# Reading an antibody interface on a LexA DNA-binding domain

The target is a LexA repressor DNA-binding domain-containing protein from an uncultured Polaribacter species, possibly just one domain of it. The site is largely helical, with flanking loops.

Target sequence: MKKFNLTKKQLKLFNFIKKYIDENNMAPSYEEMKVGTGVSSKCLIFVKINQLQERGWIEKLPGKSRSIIIKV

Starting antibody Fv, heavy and light variable domains: VH: QVQLVQSGSELKKPGASVKVSCKASGYTSKYSFTNWVRQAPGQGLEWMGWIMVMFGEATYAQGFTGRFVFSLDTSVSTAYLQISSLKAEDTAVYYCARSRPRGYDSLYNFFIFEVWGQGTTVTVSS VL: DIQMTQSPSTLSASVGDRVTITCRASQSIDNSVAWYQQKPGKAPKLLIYKASSLQSGVPSRFSGSGSGTEFTLTISSLQPDDFATYYCQQYFDDEVTFGQGTKLEIK

All structures and binding effects here are computed predictions, with no experimental measurements behind them. Numbering is sequential along each chain. Antibody residues are marked heavy or light; the others belong to the target.

Initially, heavy-chain aromatics gather around target C43, F46 and V47, while light CDR-L3 reaches T7, K48 and R55. Each mutant is built on the best design so far, the baseline.

## Heavy E57→N and light D30→N

Would swapping the baseline for this mutant improve our hold on the target?

Prediction: No, it is a lateral move. In CDR-H2, heavy N57 still touches target C43 but loses glutamate's hydrogen bonds to S41 and the C43 backbone. In CDR-L1, light N30 keeps its bond to the N5 backbone and adds packing against F4 and N5. Loss and gain may cancel.

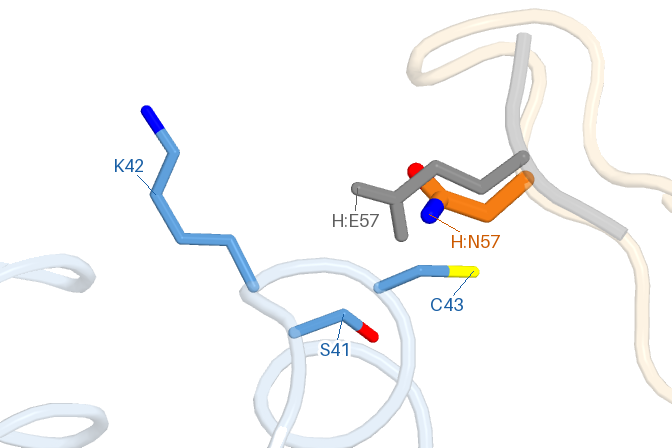
Heavy E57→N near target S41, K42 and C43, with the old side chain gray, the new one orange and target residues blue. Each close-up shows one of several predicted models, with close polar atoms joined by dashes; the discussion ignores those that don't recur across predictions.

## Heavy Y108→N

Does heavy Y108→N weaken the interaction?

Prediction: No, the modelled interaction is essentially unaffected. Either side chain at this CDR-H3 position only grazes target E54, so the ring probably contributes little.

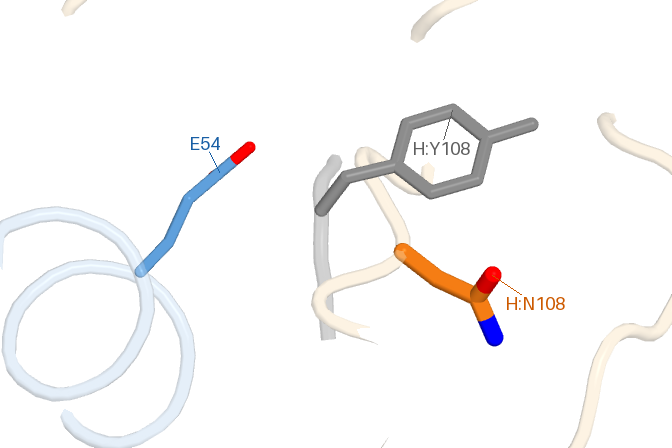
Heavy Y108→N beside target E54.

## Heavy E57→D and light D93→F

How does this mutant fare against the baseline?

Prediction: It fares worse, and no reliable binding arrangement emerges. Phenylalanine cannot keep light D93's salt bridge to target K48, and the shorter heavy D57 may fall short of S41. Either could be responsible.

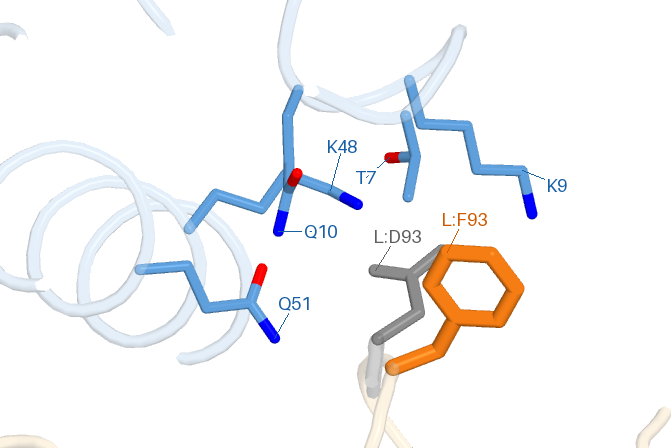
Light D93→F near target T7, K48 and Q51.

## Heavy Y104→W and heavy S106→H

Do these CDR-H3 changes improve affinity?

Prediction: No, computed affinity is about steady. Heavy W104 rests on target P62 as tyrosine does, and heavy 106 makes no lasting contact as serine or histidine. The added bulk apparently finds nothing new to grip.

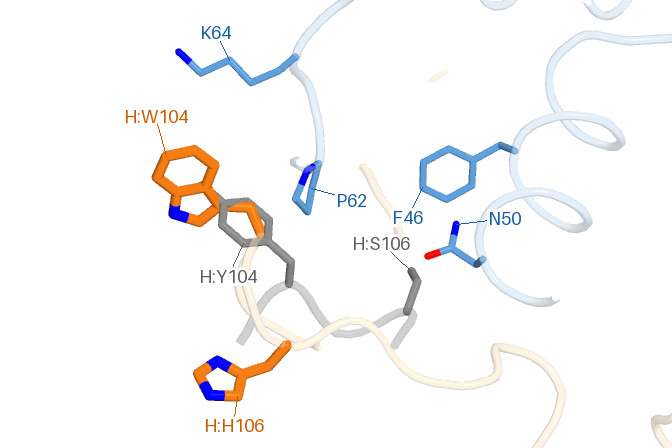
Heavy Y104→W and S106→H with target F46, N50, P62 and K64.

## Heavy F111→R

Can heavy F111→R be regarded as beneficial for engaging the target?

Prediction: No, it is inconsequential. Arginine preserves this CDR-H3 contact with target V47 and adds Q51, but brings its positive charge near R55. Heavy W50 and E57 lose contacts while light F92 and D94 gain some, suggesting an even trade.

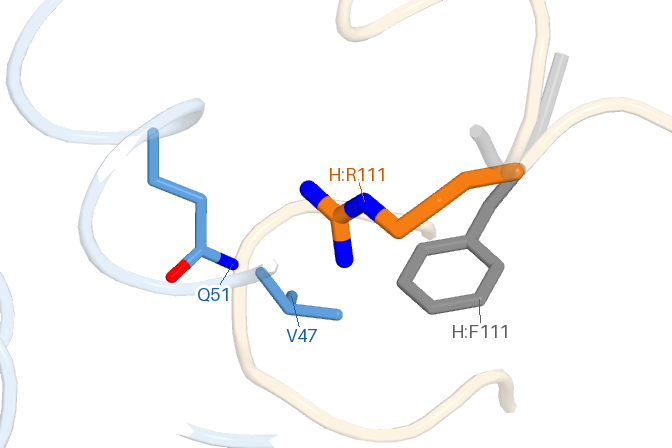
Heavy F111→R beside target V47 and Q51.

## Heavy D105→T, light D30→N and light D94→E

Would these changes tighten or loosen the grip?

Prediction: Tighten it greatly, and this mutant becomes the baseline. Heavy T105 packs against target P62, where aspartate has no stable contact. Light N30 again adds packing with F4 and N5. Light E94 keeps the K48 salt bridge and also lies against V47 and K48, plausibly thanks to its extra methylene. Light D93 gives up contacts with T7 and Q51. No single change can claim the credit.

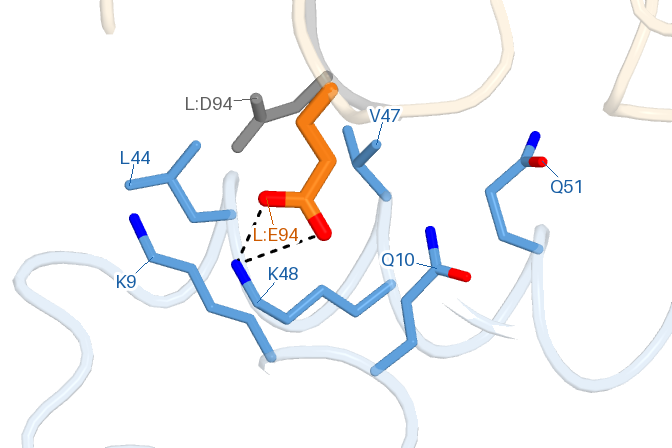
Light D94→E among target Q10, V47, K48 and Q51.

## Light Y91→F and light F92→S

Would trading the baseline for this CDR-L3 mutant be an improvement?

Prediction: No, a setback. Light S92 hydrogen-bonds through its backbone to target Q10 and R55, but the ring's packing against N5, T7 and R55 disappears. Light 91 loses its faint touch on R55, and light E94 its packing. New contacts from light D93 apparently cannot compensate.

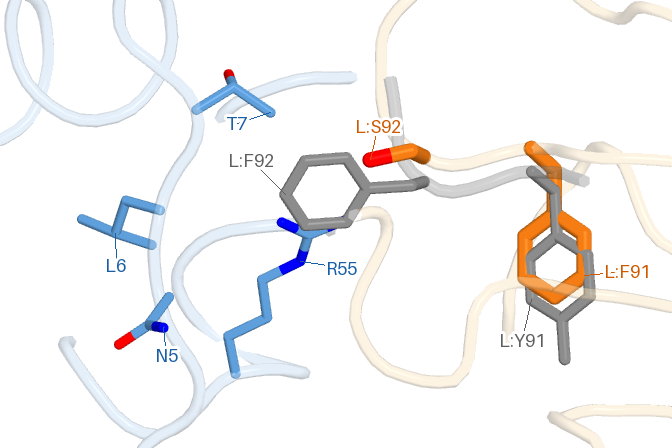
Light Y91→F and F92→S near target N5, T7 and R55.

## Heavy F55→I, heavy F111→N and light F92→L

Do these changes weaken the interaction?

Prediction: Yes, severely, and the antibody cannot be placed with confidence. In the baseline, heavy F55 covers target K42, C43 and F46, heavy F111 meets V47, and light F92 lies against N5, T7 and R55. Removing these rings together probably strips away too much packing.

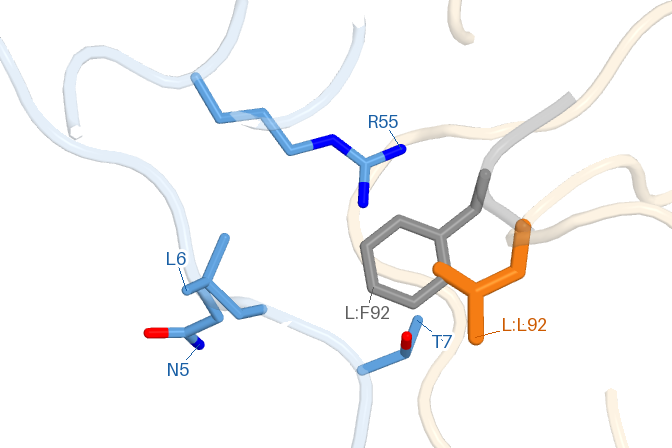
Light F92→L near target N5, T7 and R55.

## Heavy F55→E, heavy Y108→E and light N30→L

How does this combination compare with the baseline?

Prediction: It fares far worse, with no dependable model of the complex. Heavy E55 could put charge against nonpolar C43 and F46, and heavy E108 might repel target E54. Leucine at light 30 has no polar side chain to bond with the N5 backbone. All are plausible causes.

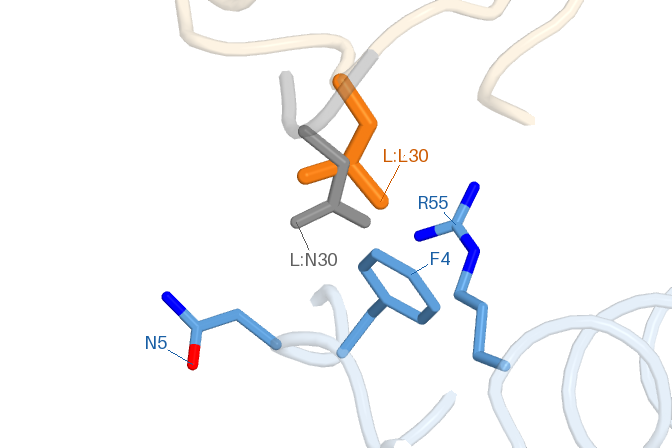
Light N30→L near target F4, N5 and R55.

## Heavy F55→Y and heavy Y108→G

Does this pair improve affinity for the target?

Prediction: Yes, computed affinity improves, and both changes enter the baseline. Heavy Y55 stays against target K42 and C43, though it leaves F46. Where tyrosine only skims E54, heavy G108 makes backbone hydrogen bonds to N50 and E54, and light S32 gains a bond to R55. Glycine may let the loop settle closer, something asparagine does not achieve, but its effect is not isolated.

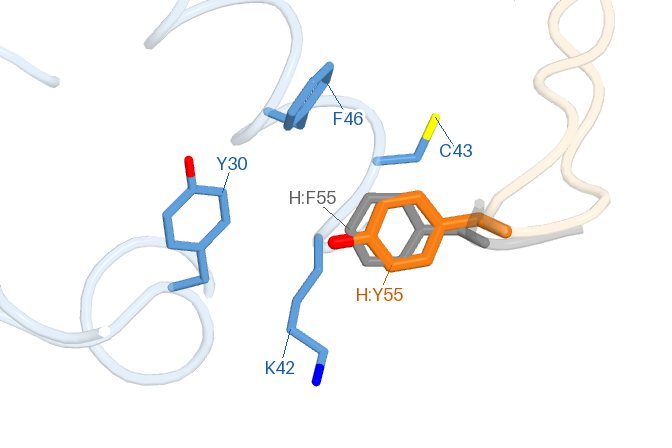
Heavy F55→Y with target Y30, K42, C43 and F46.

## Heavy N109→R and light N31→T

Are these changes beneficial for engaging the target?

Prediction: No, they are highly detrimental, leaving the binding arrangement uncertain. Heavy N109, in CDR-H3, only brushes target N50, Q51 and E54, while light N31, in CDR-L1, packs against F4. Arginine may be too large here, but the contacts do not settle the cause.

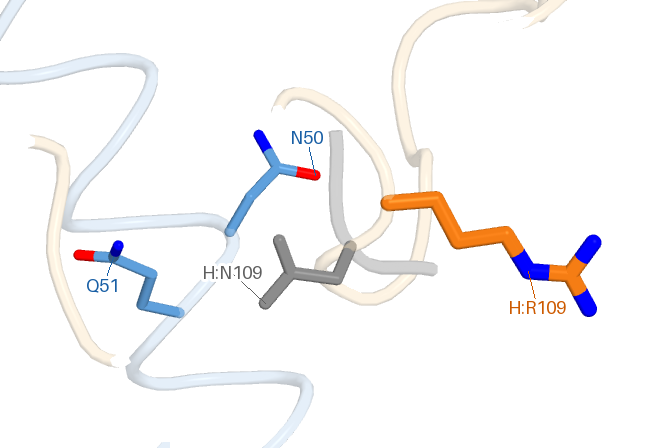
Heavy N109→R near target N50 and Q51.

## Heavy F33→W, heavy Y55→I and heavy Y104→P

Would this trio tighten or loosen the grip?

Prediction: Loosen it greatly. In CDR-H1, heavy W33 keeps target V47 but loses F46, which heavy M52 also leaves. Heavy I55 gives up K42 and C43 and scarcely reaches S41. Heavy P104 merely grazes the P62 loop that tyrosine packs against. The nonpolar surfaces seem to fit less well throughout.

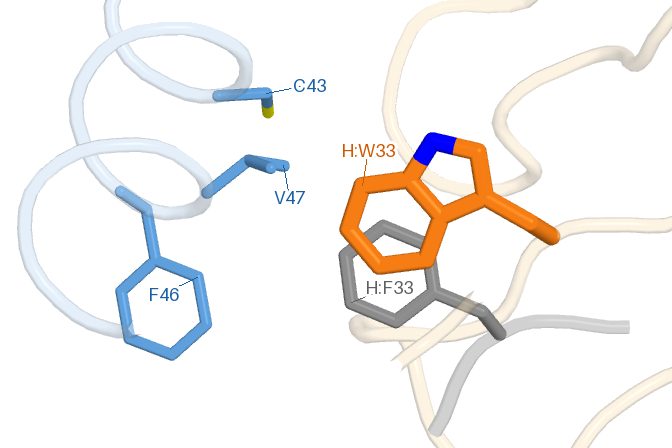
Heavy F33→W beside target C43, F46 and V47.

## Heavy E57→L, light N30→Q and light F92→Q

Would adopting this mutant improve on the baseline?

Prediction: No, a major setback, with no trustworthy placement on the target. Leucine cannot make heavy E57's hydrogen bond to S41, light Q30 may be too long for the fit at N5, and light Q92 lacks the ring that covers T7 and R55. Their effects cannot be separated.

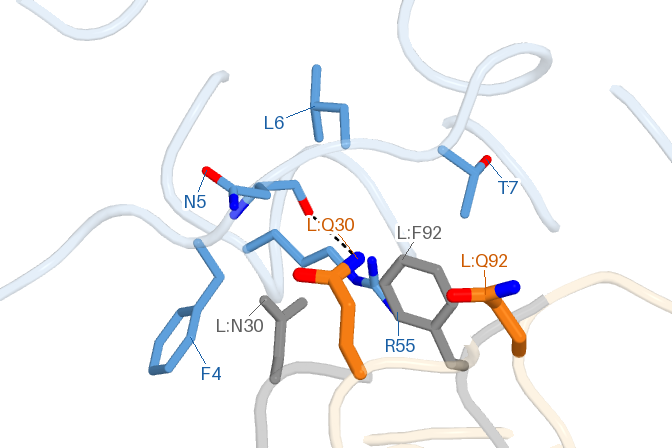
Light N30→Q and F92→Q near target F4, N5, T7 and R55.

## Heavy Y31→R, light S28→T and light K50→Y

Does this combination weaken the interaction?

Prediction: Yes, the modelled interaction weakens. Heavy R31, in CDR-H1, still meets target F46, and light T28 newly brushes N5. Light Y50, in CDR-L2, packs against and hydrogen-bonds to E54, which lysine hardly reaches. Light S32 loses its bond to R55, but the contacts do not clearly explain the decline.

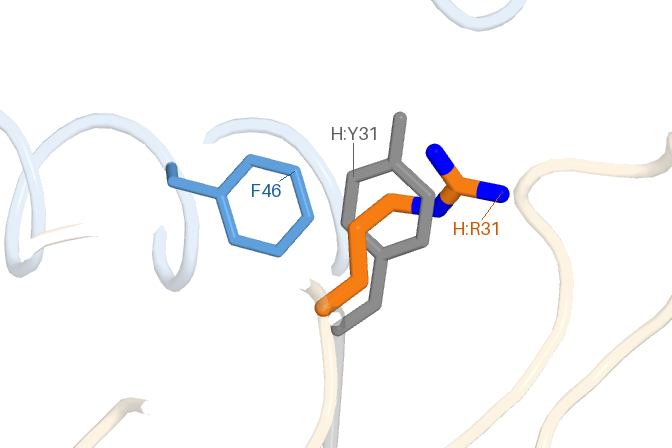
Heavy Y31→R beside target F46.

## Light Y91→W and light F92→D

How does this pair fare against the baseline?

Prediction: It fares worse. Light D92 gains a salt bridge with target R55 and a backbone bond to Q10, but surrenders the ring's packing on T7 and R55. Light W91 remains marginal, and light N31 and E94 lose contacts. As with serine, polar bonds seem a poor substitute for the ring, though light 91 changes in both mutants.

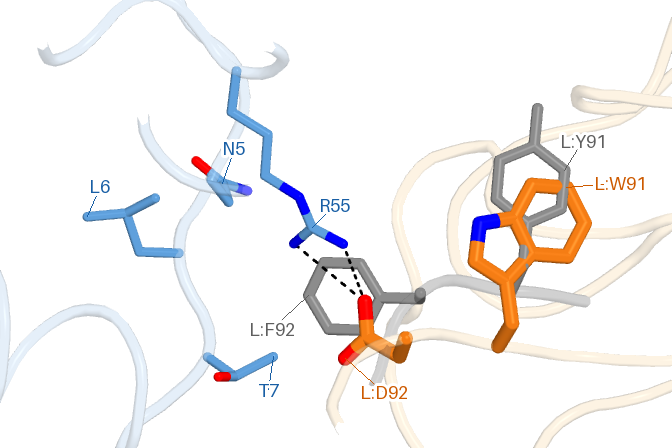
Light Y91→W and F92→D near target N5, T7 and R55.

## Heavy F110→I

Does heavy F110→I improve affinity?

Prediction: Yes, computed affinity improves, and the change is kept. This CDR-H3 residue shifts from target F46 and N50 to V47 and N50, while heavy F111 gains Q51. Since the change stands alone it earns the credit, perhaps because a compact, branched side chain fits the helix better.

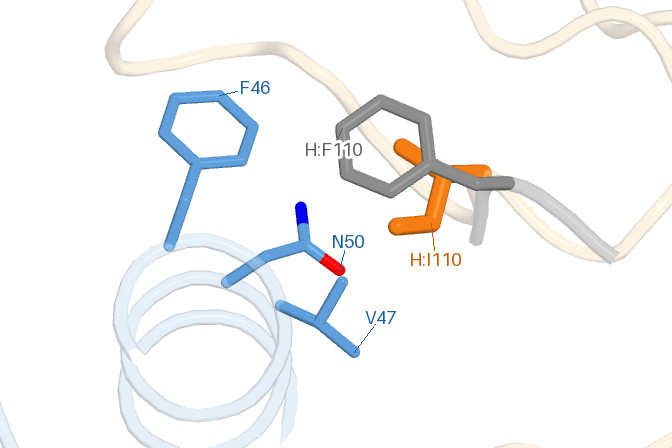
Heavy F110→I with target F46, V47 and N50.

## The resulting design

The best design carries heavy F55→Y, D105→T, Y108→G and F110→I, with light D30→N and D94→E. It is predicted to bind far better than the start, through a confidently modelled interface.

Final sequence: VH: QVQLVQSGSELKKPGASVKVSCKASGYTSKYSFTNWVRQAPGQGLEWMGWIMVMYGEATYAQGFTGRFVFSLDTSVSTAYLQISSLKAEDTAVYYCARSRPRGYTSLGNIFIFEVWGQGTTVTVSS VL: DIQMTQSPSTLSASVGDRVTITCRASQSINNSVAWYQQKPGKAPKLLIYKASSLQSGVPSRFSGSGSGTEFTLTISSLQPDDFATYYCQQYFDEEVTFGQGTKLEIK

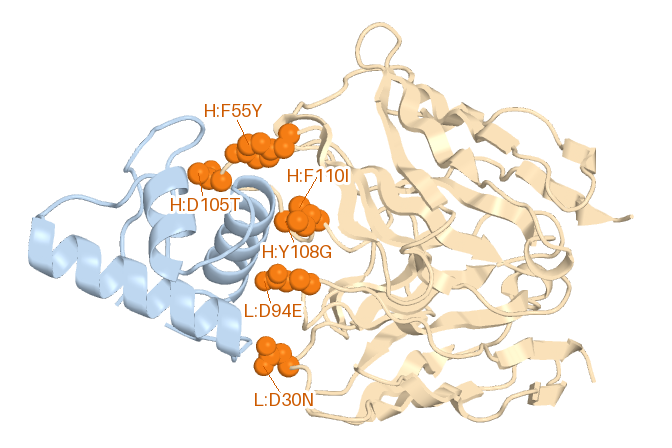
The final complex, target pale blue and antibody pale orange, with side chains that differ from the start as orange spheres.

## What this target wants

The predictions favor nonpolar cover over target C43, F46 and V47, supplied by heavy Y31, F33, W50 and M52, an aromatic at heavy 55, and isoleucine at heavy 110. In CDR-H3, they favor threonine at heavy 105 and glycine at heavy 108, whose backbones bond to Q53 and N50 in the final model.

On the light chain, they favor N30 and N31 beside target F4, the F92 ring against T7 and R55, and E94 paired with K48. Most of these preferences come from grouped changes or from contacts alone, so they are less certain than the one for heavy I110.

The predictions discourage mutants that remove the ring at heavy 55 or light 92, lengthen or strip the amide at light 30, or enlarge heavy 33 or 109. Above all, they caution against giving up close packing for an attractive-looking salt bridge or hydrogen bond.